Scientist: A tyrosine on a helix stands out at this site on the ribosomal subunit interface protein from the pseudomallei group. The target is: MKLPLEISIQGMPRSAALEEAIARHAAKLERYCAEIIRCRVSVILDDKHKHQGKPFDVHVDVTIPGREIVSNRESDEDVYVALRDAFGNAERMLDDAASKRRDQTRRSA

The starting nanobody, numbered sequentially rather than by an antibody scheme, is: QVQLVESGGGLVQAGGSLRLSCAASGFTAPIIDMNWFRRAPGKEREFVAAIIADDDGTFYTDSVQGRFTISRDHAKNTVSLQMNSLRPEDTAVYYCAANTIKRAKWDTYWGQGTRVTVSA

Predicted complex (target, then binder):
Amino acid sequence: MKLPLEISIQGMPRSAALEEAIARHAAKLERYCAEIIRCRVSVILDDKHKHQGKPFDVHVDVTIPGREIVSNRESDEDVYVALRDAFGNAERMLDDAASKRRDQTRRSA
Amino acid sequence: QVQLVESGGGLVQAGGSLRLSCAASGFTAPIIDMNWFRRAPGKEREFVAAIIADDDGTFYTDSVQGRFTISRDHAKNTVSLQMNSLRPEDTAVYYCAANTIKRAKWDTYWGQGTRVTVSA
């Protein structure tokens, strides 16, 4: 991707393991789109979700030419599961965006 | 009551290998990741490697990628760091760390460290 990965962590200390996991997931997004301009990831630990047992929220924002792909908040009791879910959603949205581009370029075939 | 106990440090020549071990005991909250950090003389503590409890996913800092391997024994709550092709710049005190989460409470626990010296 063209710009450095941006990571925001709130409500918990920064963890090197978490940051490395985020970087690994973000790098995998390039499998779905070679033209990623920017990726921003936020991780929030919020005790207001304690009644639901899912205190971690992860939000993934991916900028590609002409579009912004936003994976909405994915919540879980384990931050690494929430992270995997948020990036999985982003991958599906990027793959869907790529499919629409292929359909447009194939209209004459 | 909570304990992380590192072992396996020592003196080794450049190009050699060491295996560090960290035993975890007394934890009442689930451990979500286990980590190795190191502190070289006159430097800040830096991340070395981590293993994620959920799927055993592993992560490494760039300077050790391909040389170090983190692994764990699920039954014993033990994490190991196999360190190969050691260099003098790997000389440091190595610390084991574990993170836990329970009901929105994040806690970090540290071992006391084990010294690794790599001679030229």

Colleague: That is the target's Tyr80. All structures and outcomes here are computed, not measured, and real binding may differ.

Scientist: In the binder's CDR1, Ile32 rests against that tyrosine. If the starting design acquires Ile32Leu, which way would binding move?

Colleague: Sharply upward, the predictions say. Leucine keeps Tyr80 and adds target Phe56 and Asp78, though binder Phe37 leaves target Ala16. Branching farther from the backbone probably extends its reach. Leu32 carries forward.

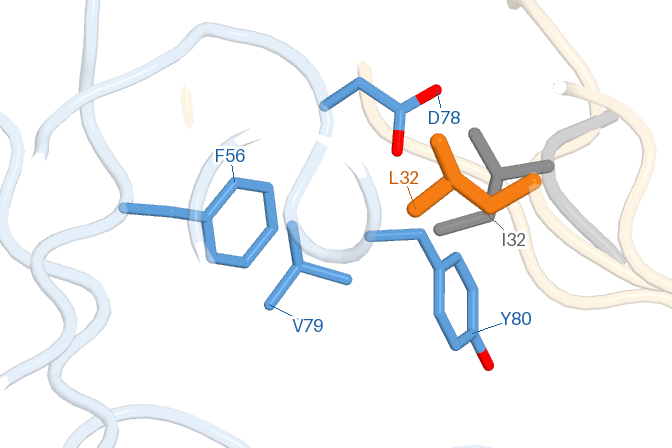
Ile32Leu, with the old side chain gray, the new one orange, and target Phe56, Asp78, Val79 and Tyr80 blue. In every panel, a dashed line is a polar contact in that particular model; the text follows the consensus of the predictions, so the two can differ.

Scientist: Ile52 in CDR2 also touches target Tyr80. How does Ile52Phe alter recognition?

Colleague: Predicted recognition is far worse than for the best design so far. No reliable bound arrangement emerges, perhaps because the ring is too bulky here.

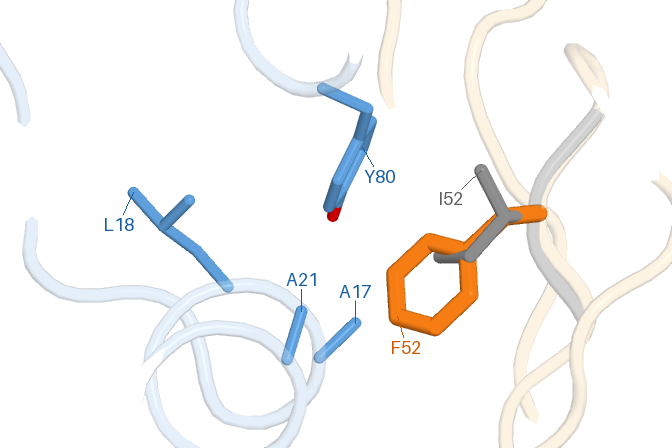
Ile52Phe laid onto the earlier pose, beside target Ala17, Leu18, Ala21 and Tyr80.

Scientist: Trp106 in CDR3 lies against target Met12, Pro13, Ser15 and Phe56. Up, down or flat after Trp106Met?

Colleague: Predicted binding is far down, and the binder has no dependable placement. A thin, flexible methionine probably cannot replace a broad ring spanning those residues.

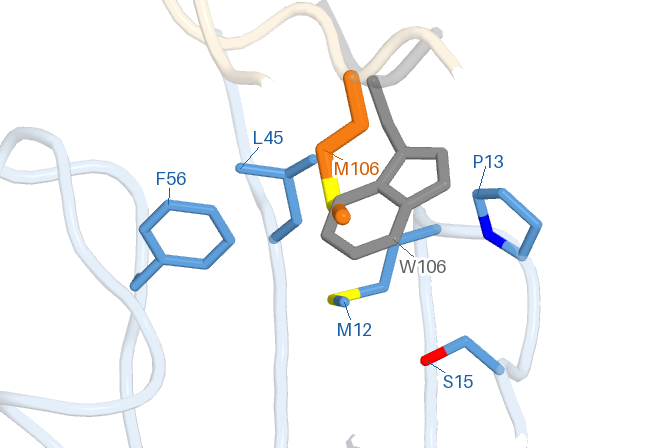
Trp106Met among target Met12, Pro13, Ser15, Leu45 and Phe56.

Scientist: Asp54 in CDR2 forms a salt bridge with target Arg84 but sits near the target's negative Asp78. Where would Asp54Trp take binding?

Colleague: Strongly upward, as modelled. Tryptophan covers target Tyr80, Val81 and Arg84. Burying that surface and removing the repulsion apparently outweigh the lost salt bridge. Trp54 joins Leu32 in the best design so far.

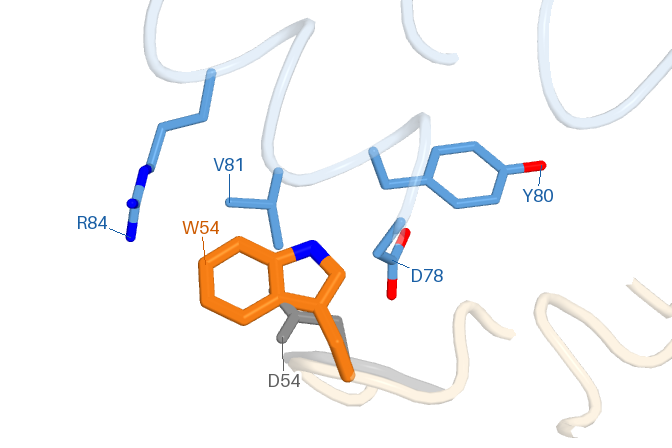
Asp54Trp beside target Asp78, Tyr80, Val81 and Arg84.

Scientist: With that ring on Tyr80, Val81 and Arg84, what does Trp54Lys do to recognition?

Colleague: It is predicted to worsen greatly. Lysine touches only target Val81, and its positive charge may be unwelcome near Arg84.

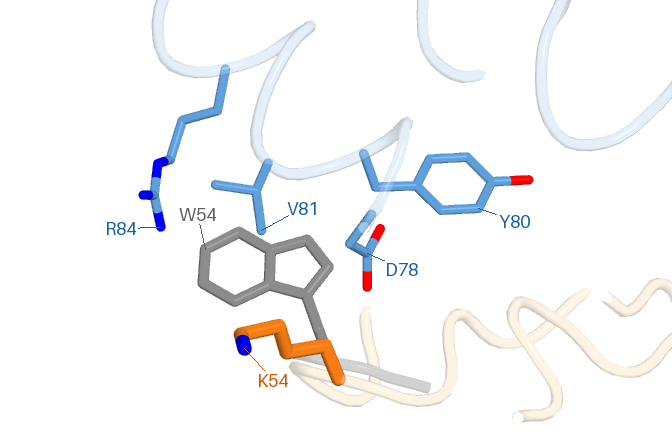
Trp54Lys beside target Asp78, Tyr80, Val81 and Arg84.

Scientist: Trp54Val swaps the same ring for a small hydrophobic group. Up, down or flat?

Colleague: About flat in the prediction, so Trp54 stays. Valine also touches only target Val81, which suggests that lysine suffers more from its charge than from lost contacts.

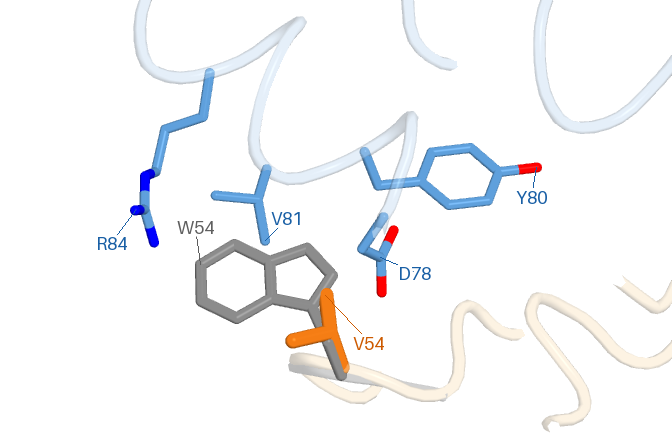
Trp54Val beside target Asp78, Tyr80, Val81 and Arg84.

Scientist: Binder Leu32 meets target Phe56, Asp78 and Tyr80. Which direction would binding take with Leu32Asn?

Colleague: A steep fall is expected, with no trustworthy picture of the complex. Asparagine is similar in size, but its polar amide probably suits the two aromatic neighbours poorly.

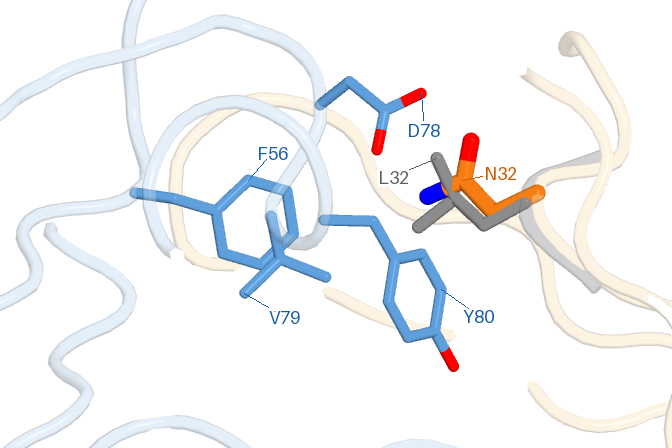
Leu32Asn laid onto the earlier pose, near target Phe56, Asp78, Val79 and Tyr80.

Scientist: Back at binder Trp54, over target Tyr80, Val81 and Arg84, how does Trp54Tyr affect recognition?

Colleague: Predicted recognition is essentially unchanged, and Trp54 remains. Tyrosine keeps Tyr80 and Val81 without Arg84. An uncharged side chain with some hydrophobic surface seems sufficient.

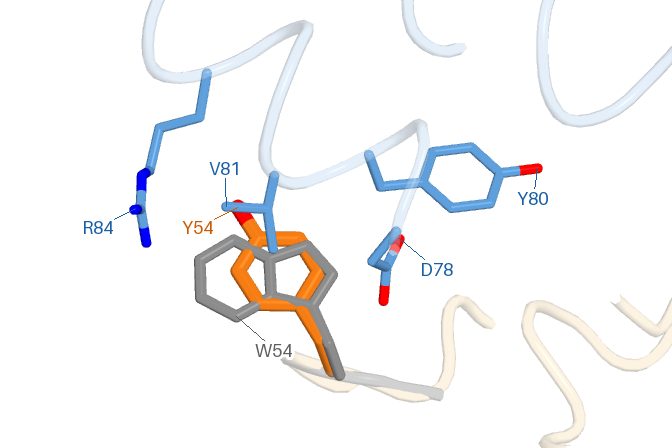
Trp54Tyr beside target Asp78, Tyr80, Val81 and Arg84.

Scientist: Binder Ile52 leans on target Tyr80. Is binding up, down or flat after Ile52Gln?

Colleague: Far down, as computed. Glutamine still touches Tyr80, but binder Asp33 and Ala50 lose target Ala17, while binder Phe47 gains it. Taken with phenylalanine, this suggests a need for something both compact and nonpolar.

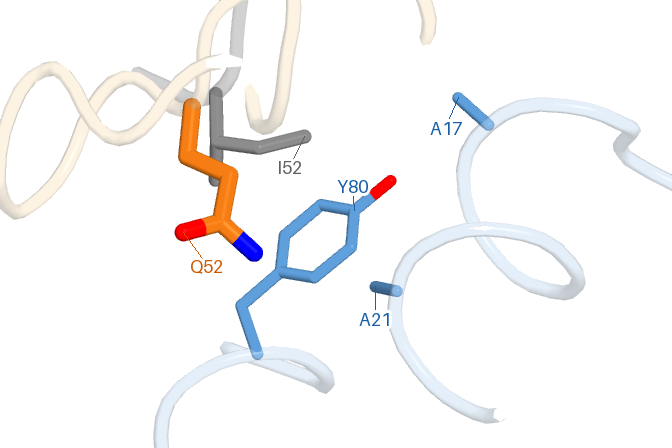
Ile52Gln near target Ala17, Ala21 and Tyr80.

Scientist: Ile101 in CDR3 sits on the target's strand residues Leu45 and Phe56. Supposing the design takes Ile101Leu, where does binding go?

Colleague: Downward by a large predicted margin. Leucine retains both contacts, yet binder Leu32 loses target Asp78 and binder Asp33 loses target Ala17. The different branching may shift how CDR1 sits.

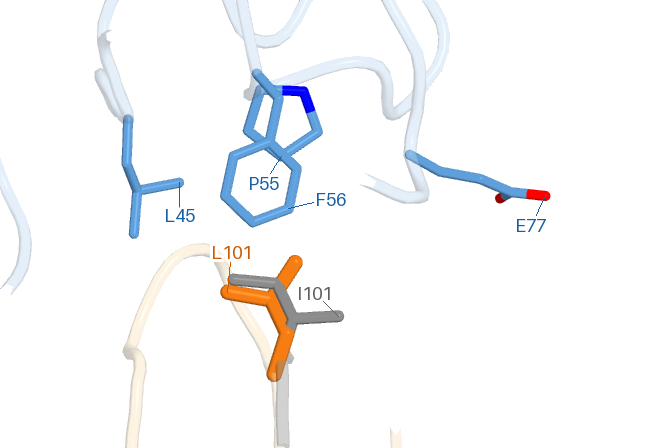
Ile101Leu near target Leu45, Pro55, Phe56 and Glu77.

Scientist: Asp33 in CDR1 touches target Ala17 and Tyr80 and hydrogen bonds to the tyrosine. How does Asp33Asn change recognition?

Colleague: Modelled recognition becomes much worse, leaving the binder's position uncertain. The shape hardly changes, so the charged carboxylate may be the better hydrogen bond partner.

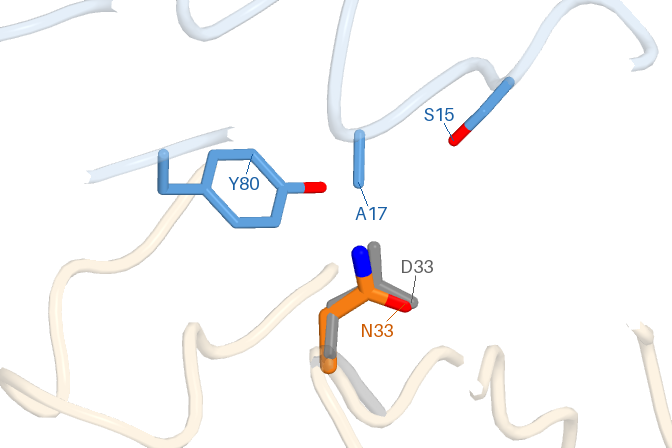
Asp33Asn laid onto the earlier pose, near target Ser15, Ala17 and Tyr80.

Scientist: Phe59 in CDR2 lies along a target helix, on Glu20, Ala21 and Arg24. Up, down or flat for Phe59Asp?

Colleague: Down heavily in the prediction, without a convincing complex. Aspartate might pair with Arg24 in principle, but losing the ring and putting negative charge near Glu20 probably cost more.

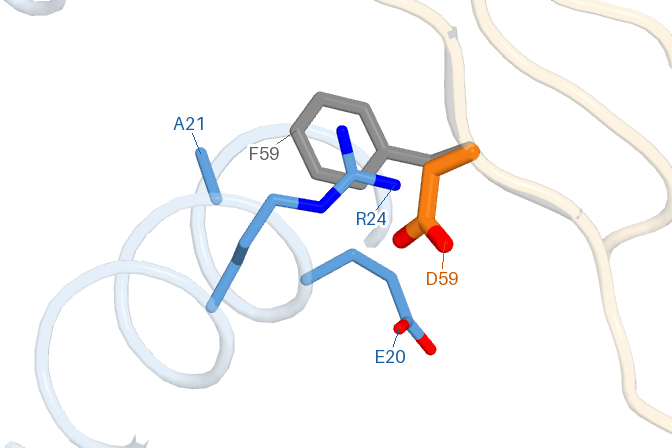
Phe59Asp laid onto the earlier pose, near target Glu20, Ala21 and Arg24.

Scientist: Binder Asp33 has its Ala17 contact and its hydrogen bond to target Tyr80. Which way would Asp33Ile move binding?

Colleague: Far downward, by prediction, and no credible placement results. Isoleucine's side chain cannot hydrogen bond, and hydrophobic bulk appears to be no substitute for the carboxylate.

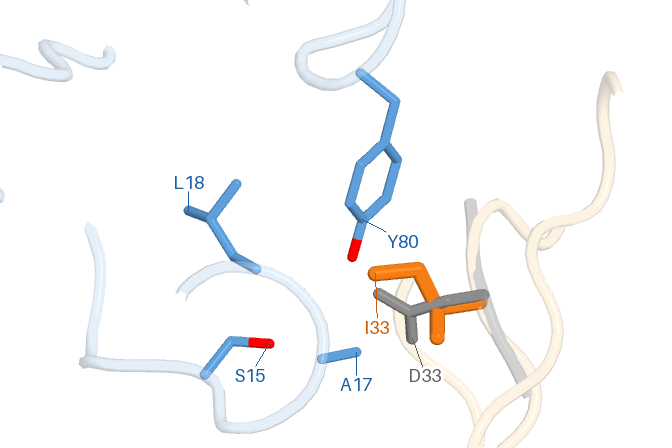
Asp33Ile laid onto the earlier pose, near target Ser15, Ala17, Leu18 and Tyr80.

Scientist: Binder Ile101 contacts target Leu45 and Phe56. What happens to recognition with Ile101Trp?

Colleague: It is expected to worsen sharply. Tryptophan keeps both and adds target Pro55 and Glu77, but binder Leu32 loses Phe56 and binder Trp106 loses target Ser15. The ring probably gains contacts at its neighbours' expense.

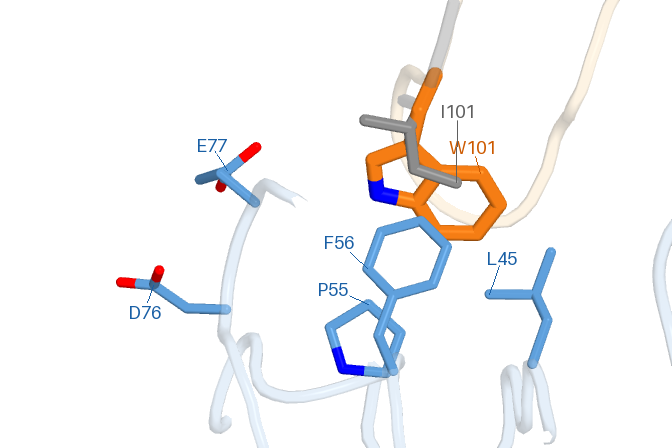
Ile101Trp near target Leu45, Pro55, Phe56, Asp76 and Glu77.

Scientist: Binder Leu32 spans target Phe56, Asp78 and Tyr80. After Leu32Val, is binding up, down or flat?

Colleague: Predicted binding is far down. Valine reaches only Tyr80, and binder Asp33, Phe47 and Trp106 lose target Ala17, Glu20 and Ser15, respectively. Like isoleucine, it branches near the backbone and seems to lack leucine's reach.

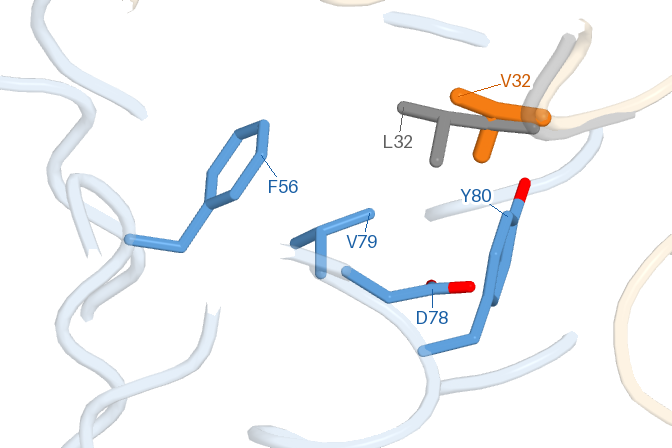
Leu32Val near target Phe56, Asp78, Val79 and Tyr80.

Scientist: If Ile101Tyr replaces the isoleucine on target Leu45 and Phe56, where would binding head?

Colleague: Steeply downward, as modelled. Tyrosine keeps both, touches target Pro55 and hydrogen bonds to target Asp47. However, binder Leu32 loses target Phe56 and Asp78, and binder Thr58 loses its backbone hydrogen bond to target Arg24. Every replacement tried here costs Leu32 a contact, suggesting that isoleucine's shape lets the surrounding residues settle.

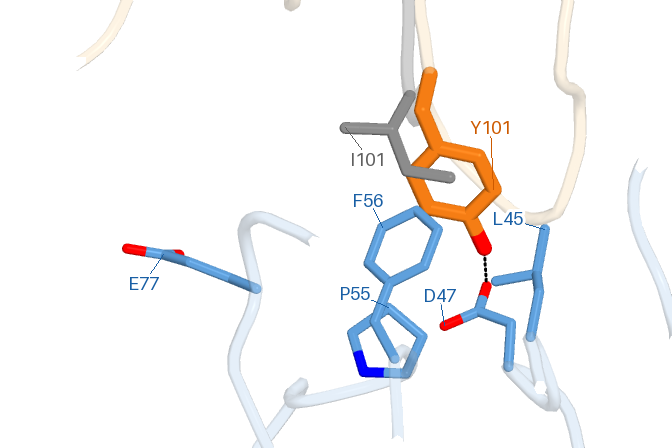
Ile101Tyr near target Leu45, Asp47, Pro55, Phe56 and Glu77.

Scientist: Which design is best overall?

Colleague: The one carrying Ile32Leu and Asp54Trp, predicted to bind far better than the start and with a confidently modelled interface: QVQLVESGGGLVQAGGSLRLSCAASGFTAPILDMNWFRRAPGKEREFVAAIIAWDDGTFYTDSVQGRFTISRDHAKNTVSLQMNSLRPEDTAVYYCAANTIKRAKWDTYWGQGTRVTVSA

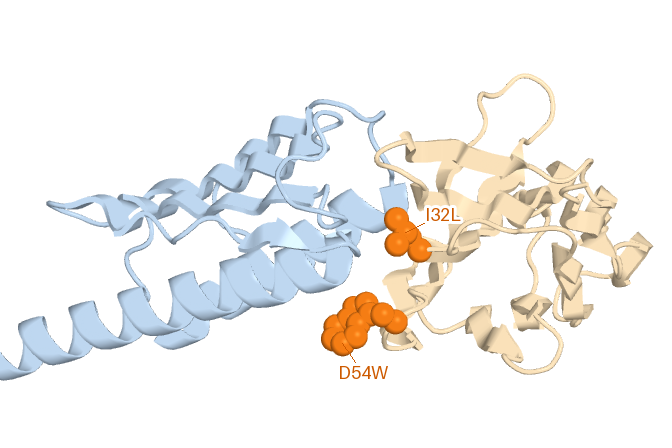
The whole final complex, target pale blue and binder pale orange, with the Ile32Leu and Asp54Trp side chains as orange spheres.

Scientist: What does this target want from a binder?

Colleague: The predictions favor surrounding target Tyr80 with the binder's Leu32, which also reaches target Phe56, a hydrogen bonding Asp33 and a compact, nonpolar Ile52. At binder position 54, over target Val81, they favor uncharged hydrophobic surface, with tryptophan, tyrosine and valine about equal. Binder Phe59 supplies a ring for the helix around target Ala21, Ile101 fits target Leu45 and Phe56, and Trp106 spans from the target's Met12 loop to Phe56.

They disfavor charge at binder positions 54 and 59, polar amides at 32 and 52, branching near the backbone at 32, and a bulky ring at 52. They also weigh against giving up the carboxylate at 33, the broad ring at 106 or the isoleucine at 101, where extra contacts come with losses elsewhere in the interface.